# Shaping a minibinder against a cupin barrel

How can a small helical protein cover a surface where greasy side chains sit among charges and exposed backbone? That is the problem posed by this site on a Cupin 2 conserved barrel domain protein from Fusobacteriales, where any polar group that loses its water needs a new partner. All structures and binding outcomes here are computer predictions, not measurements.

Target sequence: MVIKSEKAEKMVSEKPRGGKGIIINNRYLDSHELDNNLQGFYVNELEPSGEIGYHMHEGEEEIYYVLEGNGIILDNGKEVPIEKGDVIYTKSGESHGMINTGKEPLKFIGFIVKK

Starting binder, 75 residues: GEKDAKAIFKQMLKDYERFQRAEKKGDLSLASVLKNDILRAAEVILASSAITKARKRFTRPIANYVKQIMWERSQ

Computed backbone of the complex, before any changes:
């Protein structure tokens, strides 16, 4: 099955996880249509100076893959710079937050696996 | 000192994780105690010259969120 980019559901929200600014989430997969543990697959854009607030995952794991831009991940209390090509893996019971430190949108793939 | 501020920041993040669990389970008594601990830590962190700009940016939304959620739950 091929999911064309124009069929992704565009979701726009403010202050993601209590953070700052605008995030665009382009959802390609709906968990209700899956017969596996994949809960979602997103191509996300966090605006310049935007923030995803620090938050915990329970019963699920999340992976980010950075497509474009620069930022900082707060990875279980550790401040780590990120850039294109980096992977962020957050296990169940772990926490992360994200800041876009660049002047361009921070673009990243996100997908969630239910435990 | 710097070690103290870094330790306070890490403890605040642990308390926030505990807060999120307590709130989700409806344990409002524990959530209220954790809110107060988080807000005290956040005040120290935001006033510290030893904390990175990024850590301060992560701290302010945490403080605002725990205040807002506990207010909403108390209504």
């Amino acid at each position: 099955m091929v999911i064309k980019s124009e069929k992704a559901e565009k979701m726009v929200s403010e202050k993601p996880r209590g953070g700052k600014g605008i995030i665009i989430n382009n959802r390609y997969l709906d968990s209700h249509e899956l017969d596996n543990n994949l809960q979602g697959f997103y191509v996300n854009e966090l605006e310049p100076s935007g923030e995803i607030g620090y938050h915990m995952h329970e019963g699920e794991e999340e992976i980010y893959y950075v497509l474009e831009g620069n930022g900082i991940i707060l990875d279980n209390g550790k401040e780590v710079p990120i850039e294109k090509g980096d992977v962020i893996y957050t296990k169940s019971g772990e926490s992360h937050g994200m800041i876009n430190t660049g002047k361009e949108p921070l673009k990243f793939i996100g997908f969630i696996v239910k435990k | 000192g710097e070690k103290d501020a870094k330790a306070i920041f890490k403890q605040m993040l642990k308390d926030y994780e505990r807060f999120q669990r307590a709130e989700k389970k409806g344990d409002l008594s524990l959530a209220s105690v954790l809110k107060n601990d988080i807000l005290r830590a956040a005040e120290v962190i935001l006033a510290s010259s030893a904390i990175t700009k990024a850590r301060k940016r992560f701290t302010r939304p945490i403080a605002n969120y725990v205040k807002q959620i506990m207010w909403e739950r108390s209504q």

Each candidate is made from the baseline, the best design so far, and compared with it.

## The face formed by helices 1 and 3

Binder Phe9 touches target Leu74, Thr52 hydrogen-bonds to target Glu79, Arg57 pairs with target Glu51, and Phe58 covers target Leu74, Gly97, Met98 and Ile99. Is combining Phe9→Gly, Thr52→Tyr, Arg57→Pro and Phe58→Tyr harmful or helpful?

Result: Very harmful to predicted binding, with no reliable docking. Proline may disrupt helix 3, but this candidate cannot assign blame.

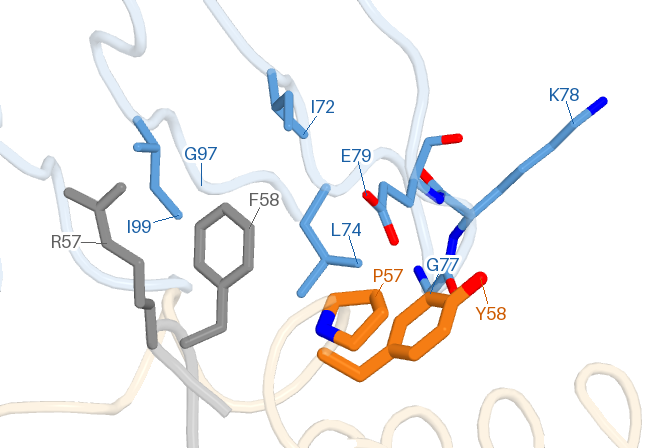
Phe58→Tyr and Arg57→Pro overlaid on the baseline pose, with old side chains gray, new ones orange and target residues, including Leu74 and Ile99, blue. Each close-up shows one of several predicted models, with close polar atoms joined by dashes; the discussion ignores those that don't recur across predictions.

Besides its salt bridge to target Glu51, binder Arg57 rests on target Ile99 and hydrogen-bonds to the backbone of target Ser49, though it lies near the target's like-charged Lys20. Is Arg57→Tyr predicted to strengthen or weaken binding?

Result: Predicted to weaken it, leaving the binder's placement uncertain. Tyrosine probably cannot replace arginine's charge and reach.

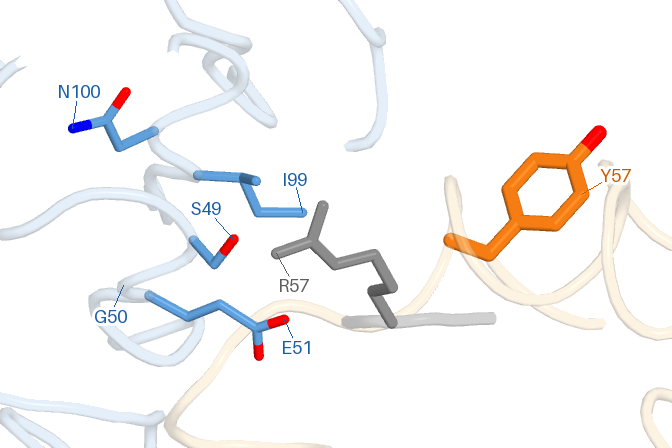
Arg57→Tyr overlaid on the baseline pose near target Ser49, Glu51 and Ile99.

Phe9, in binder helix 1, leans on target Leu74. In your opinion, does Phe9→Ile push affinity up or down?

Result: Far down, in the prediction, and no dependable pose emerges. Hydrophobicity alone seems insufficient, perhaps because isoleucine lacks the ring's reach.

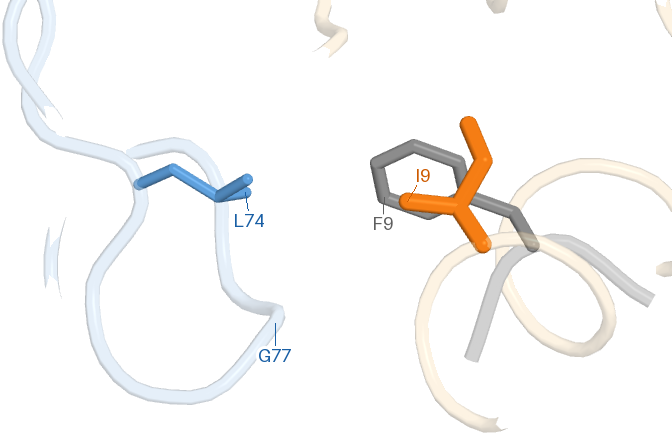
Phe9→Ile overlaid on the baseline pose beside target Leu74 and Gly77.

Binder Lys10 grazes target Gly77, Glu17 hydrogen-bonds to target Tyr54 and Ser95, Thr52 bonds to target Glu79, and Ile62 meets target Tyr54. Would Lys10→Asn, Glu17→Trp, Thr52→Lys and Ile62→Trp together be considered affinity-maturing?

Result: No, predicted affinity erodes severely, and the complex is poorly defined. Two tryptophans may crowd target Tyr54, although no mutation is tested separately.

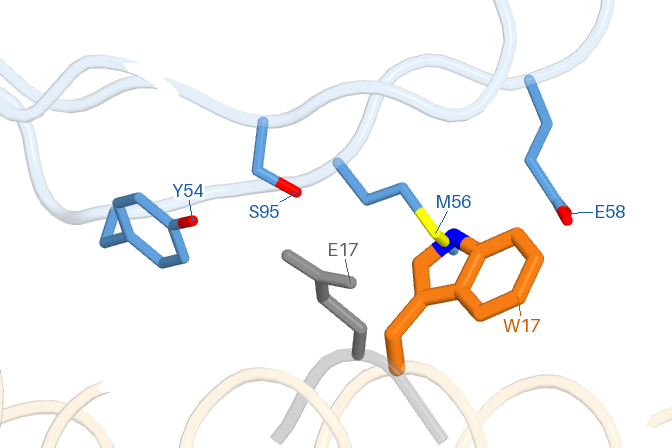
Glu17→Trp overlaid on the baseline pose near target Tyr54, Met56 and Ser95.

Pro61 sits within binder helix 3, just brushing target Gly18, Gly19 and Glu51. Should I expect Pro61→Ala to boost binding?

Result: Yes, a large boost is predicted, and this becomes the baseline. Alanine keeps the same light contacts. Elsewhere, binder Gln20 gains a hydrogen bond to the backbone of target Met56, Phe58 reaches target Glu51 and Tyr65 meets target Gly18, while Leu13 leaves target Gly77. Restoring the backbone NH that proline lacks plausibly lets the helix settle better.

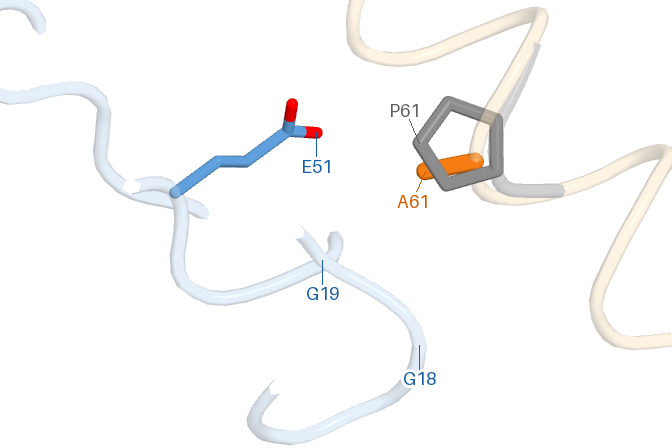
Pro61→Ala beside target Gly18, Gly19 and Glu51.

## The hydrophobic patch and its surroundings

Binder Phe58 now lies against target Glu51, Leu74, Gly97, Met98 and Ile99. Is Phe58→Arg harmful or helpful?

Result: Very harmful, according to the prediction, which finds no convincing pose. Despite the nearby glutamate, this largely nonpolar patch probably disfavors a buried charge.

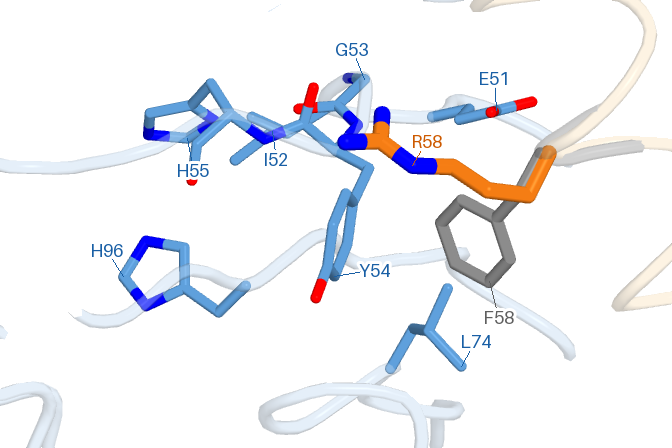
Phe58→Arg overlaid on the baseline pose near target Glu51, Tyr54 and Leu74.

Leu13, in binder helix 1, nestles against target Tyr54 and Leu74. Is the Leu13→Tyr variant predicted to strengthen or weaken binding?

Result: Predicted to weaken it greatly, with no trustworthy placement. The space may be too tight for a larger, polar-tipped ring.

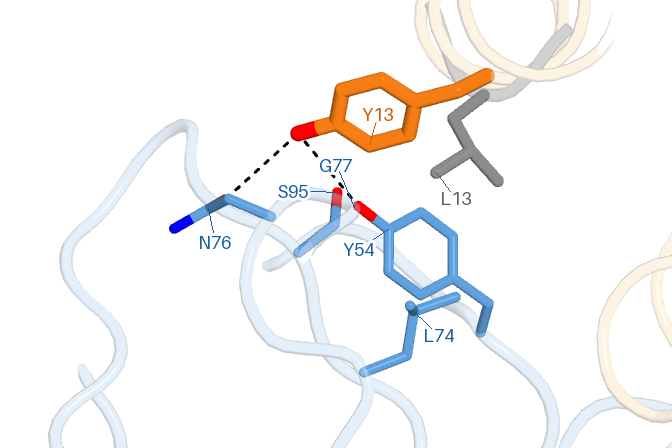
Leu13→Tyr near target Tyr54, Leu74 and Gly77.

The binder's Ser49 lies in a loop and makes no lasting target contact. Would you say Ser49→Pro pushes affinity up or down?

Result: Neither direction, the prediction suggests, so the baseline stays. Proline also makes no lasting contact, and the loop seems to tolerate its rigidity.

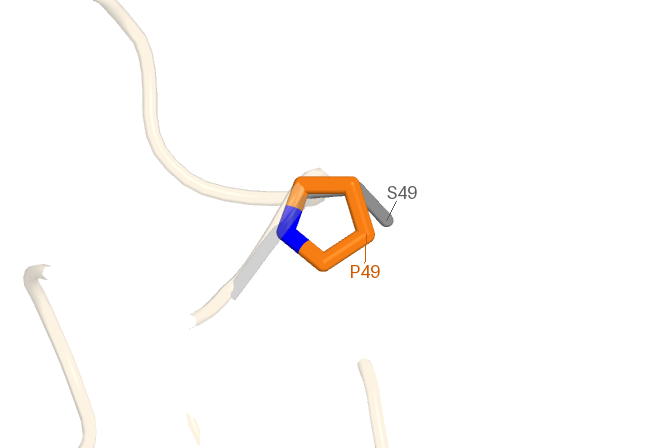
Binder Ser49→Pro, with no target residue close enough to draw.

Binder Phe58 faces the target strand carrying Gly97, Met98 and Ile99. Would Phe58→Tyr alone be considered an affinity-maturing change?

Result: No, computed affinity erodes sharply, and docking becomes uncertain. The only addition is a hydroxyl, which presumably lacks either room or a hydrogen-bond partner.

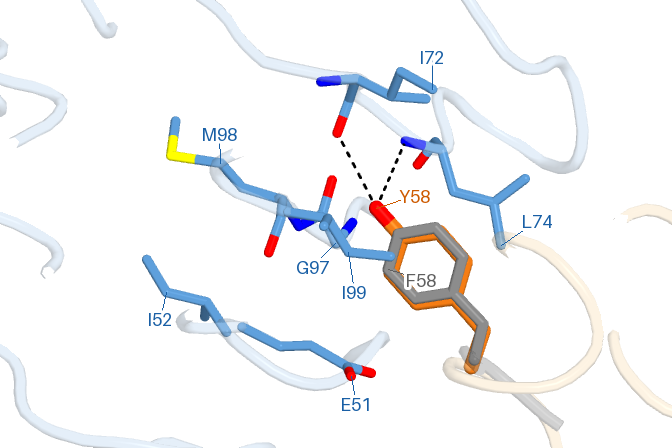
Phe58→Tyr among target Leu74, Gly97, Met98 and Ile99.

Binder Ala61 only skims target Gly18, Gly19 and Glu51. Should I expect Ala61→Ser to boost binding?

Result: Yes, a boost is predicted, and serine enters the baseline. It hydrogen-bonds to target Glu51, while binder Gln20 loses its packing against target Met56. The new bond from a still-small side chain probably explains the gain.

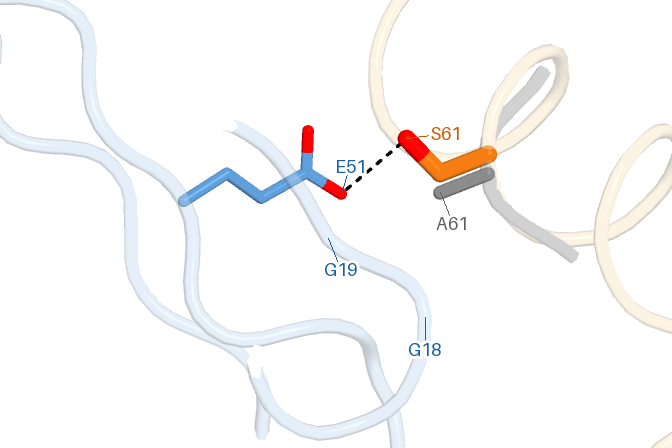
Ala61→Ser beside target Gly18, Gly19 and Glu51.

In this baseline, binder Phe58 still spans target Glu51, Leu74 and Gly97 through Ile99. Is Phe58→Ile harmful or helpful?

Result: Very harmful to modelled binding. Isoleucine keeps target Glu51, Leu74 and Ile99 but misses Gly97 and Met98. Binder Leu13 loses target Leu74, Ala54 loses target Ile72, and Arg55 trades its salt bridge with target Glu79 for a hydrogen bond to the backbone of target Gly77. A branched side chain apparently cannot fill the space as the flat ring does.

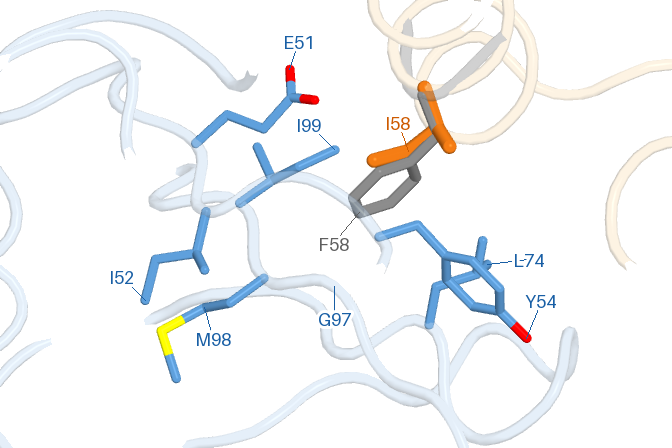
Phe58→Ile among target Glu51, Leu74, Gly97, Met98 and Ile99.

Along binder helix 3, Ala54 touches target Ile72, Arg55 pairs with target Glu79, Phe58 covers the hydrophobic patch, and Ser61 bonds to target Glu51. Are Ala54→Phe, Arg55→Asn, Phe58→Tyr and Ser61→Leu together predicted to strengthen or weaken binding?

Result: Predicted to weaken it greatly, without a reliable pose. Phe58→Tyr is damaging alone and could suffice, so the other mutations' effects remain unknown.

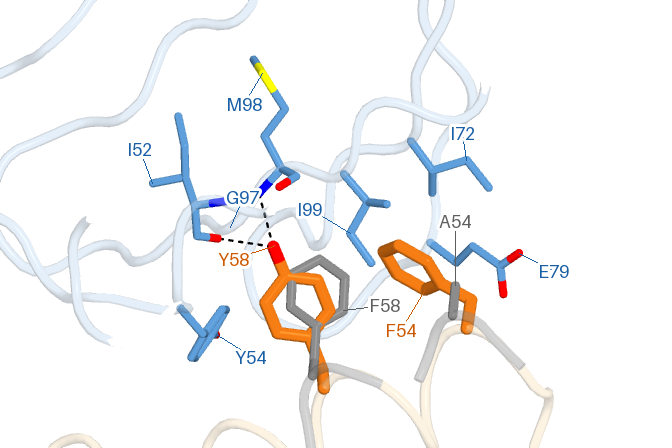
Phe58→Tyr and Ala54→Phe near target Ile72, Glu79 and Ile99.

## Helix 2, the polar rim and the strand surface

Ala31, in binder helix 2, has no persistent contact with the target. Do you think Ala31→Met pushes affinity up or down?

Result: Neither; predicted affinity stays about level, and the mutation is not kept. Methionine finds no steady partner either. Binder Glu17 gains a hydrogen bond to target Tyr54 and Tyr65 loses target Gly18, with no evident net effect.

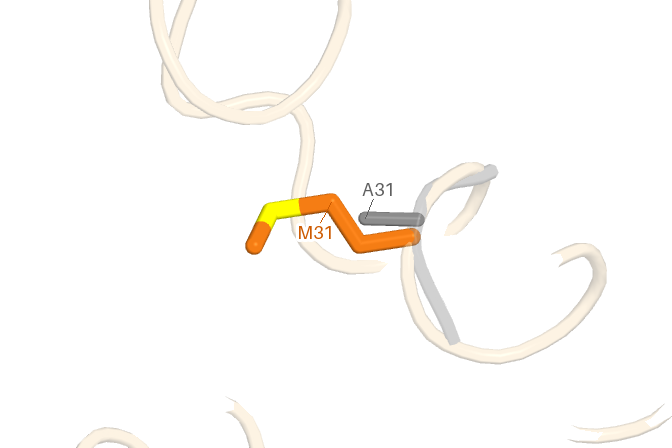
Ala31→Met, with no target residue near enough to show.

Binder Lys10 now has no steady contact, Tyr16 rests on target Tyr54, Gln20 grazes target His55 and Met56, and Ser61 bonds to target Glu51. Would Lys10→Gln, Tyr16→Ser, Gln20→Glu and Ser61→Ala together be considered affinity-maturing?

Result: Yes, predicted affinity matures, and all four enter the baseline. Binder Gln10 hydrogen-bonds to the backbone of target Gly77. Binder Glu20 forms a salt bridge with target Arg17, lies against target His55 and Met56, and bonds to the latter's backbone. Binder Ser16 and Ala61 make only glancing contacts.

Elsewhere, the backbone of binder Phe58 bonds to target Glu51, Tyr65 shifts from target Gly18 to Arg17, and binder Arg21 and Thr52 lose some packing. Since serine outperforms alanine at position 61 in the earlier comparison, the gain probably comes from helix 1, but no single mutation can be credited.

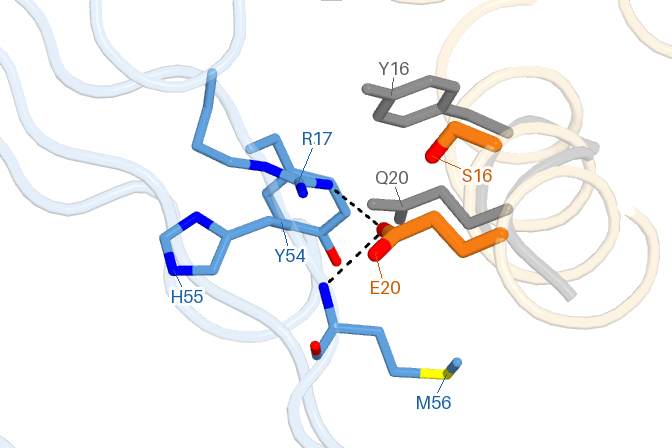
Gln20→Glu and Tyr16→Ser near target Arg17, Tyr54, His55 and Met56.

Binder Phe58 now holds target Glu51 through its backbone while its ring covers the hydrophobic patch. Should I expect Phe58→Val to boost binding?

Result: No, expect a steep decline. Valine keeps the backbone bond and touches target Tyr54 and Leu74, but loses Gly97, Met98 and Ile99. Binder Phe9 also leaves target Leu74, while Arg55 gains a bond to the backbone of target Gly77. Valine is probably too small to span the patch.

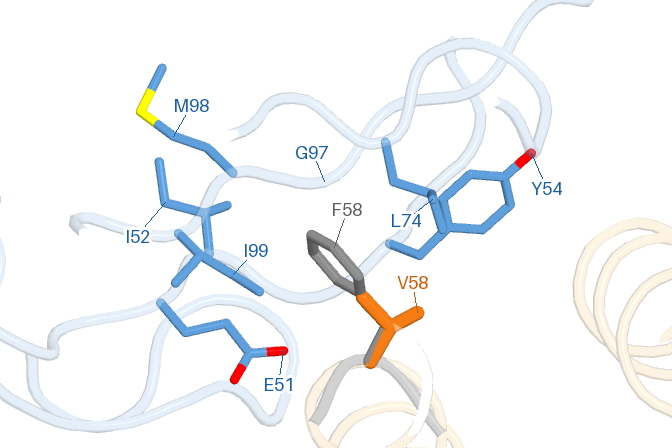
Phe58→Val among target Glu51, Tyr54, Leu74 and Ile99.

Binder Glu17 bonds to target Ser95, Arg21 pairs with target Glu58, and both touch target Met56; binder Arg57 and Phe58 engage target Glu51 and Ile99. Is combining Glu17→Lys, Arg21→Lys, Arg57→Ala and Phe58→Ile harmful or helpful?

Result: Very harmful to predicted binding, with no settled pose. Phe58→Ile could account for this, though reversing one charge and removing another may contribute.

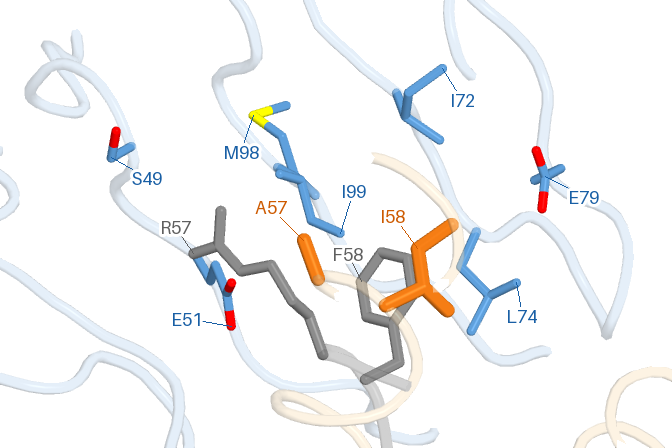
Phe58→Ile and Arg57→Ala near target Ser49, Glu51, Leu74 and Ile99.

## The whole interface

The best design carries Lys10→Gln, Tyr16→Ser, Gln20→Glu and Pro61→Ala. Its interface is confidently modelled, and it is predicted to bind far better than the starting binder.

Final sequence: GEKDAKAIFQQMLKDSERFERAEKKGDLSLASVLKNDILRAAEVILASSAITKARKRFTRAIANYVKQIMWERSQ

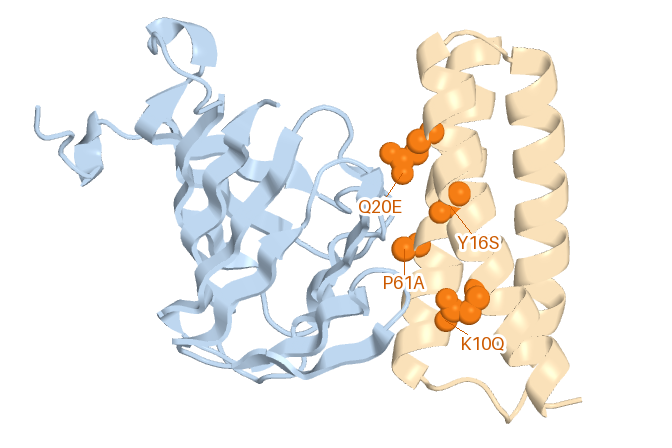
The final complex, with the target pale blue, the binder pale orange and side chains that differ from the start as orange spheres.

The predictions favor a hydrophobic center of binder Phe9, Leu13 and Phe58 around target Leu74, with binder Ile62 against target Tyr54. The evidence is strongest for Phe58, where charged, hydroxyl-bearing and branched replacements all fare far worse. Isoleucine at binder position 9 and tyrosine at 13 or 57 are also best avoided.

Around that center, they favor complementary polar groups: binder Arg57 against target Glu51 and, with support only as part of a group, binder Glu20 against target Arg17 and Gln10 against the target backbone. Binder Glu17, Arg21, Thr52 and Arg55 add polar contacts whose individual worth is untested. At binder position 61, the predictions favor a small residue, alanine or serine, over proline.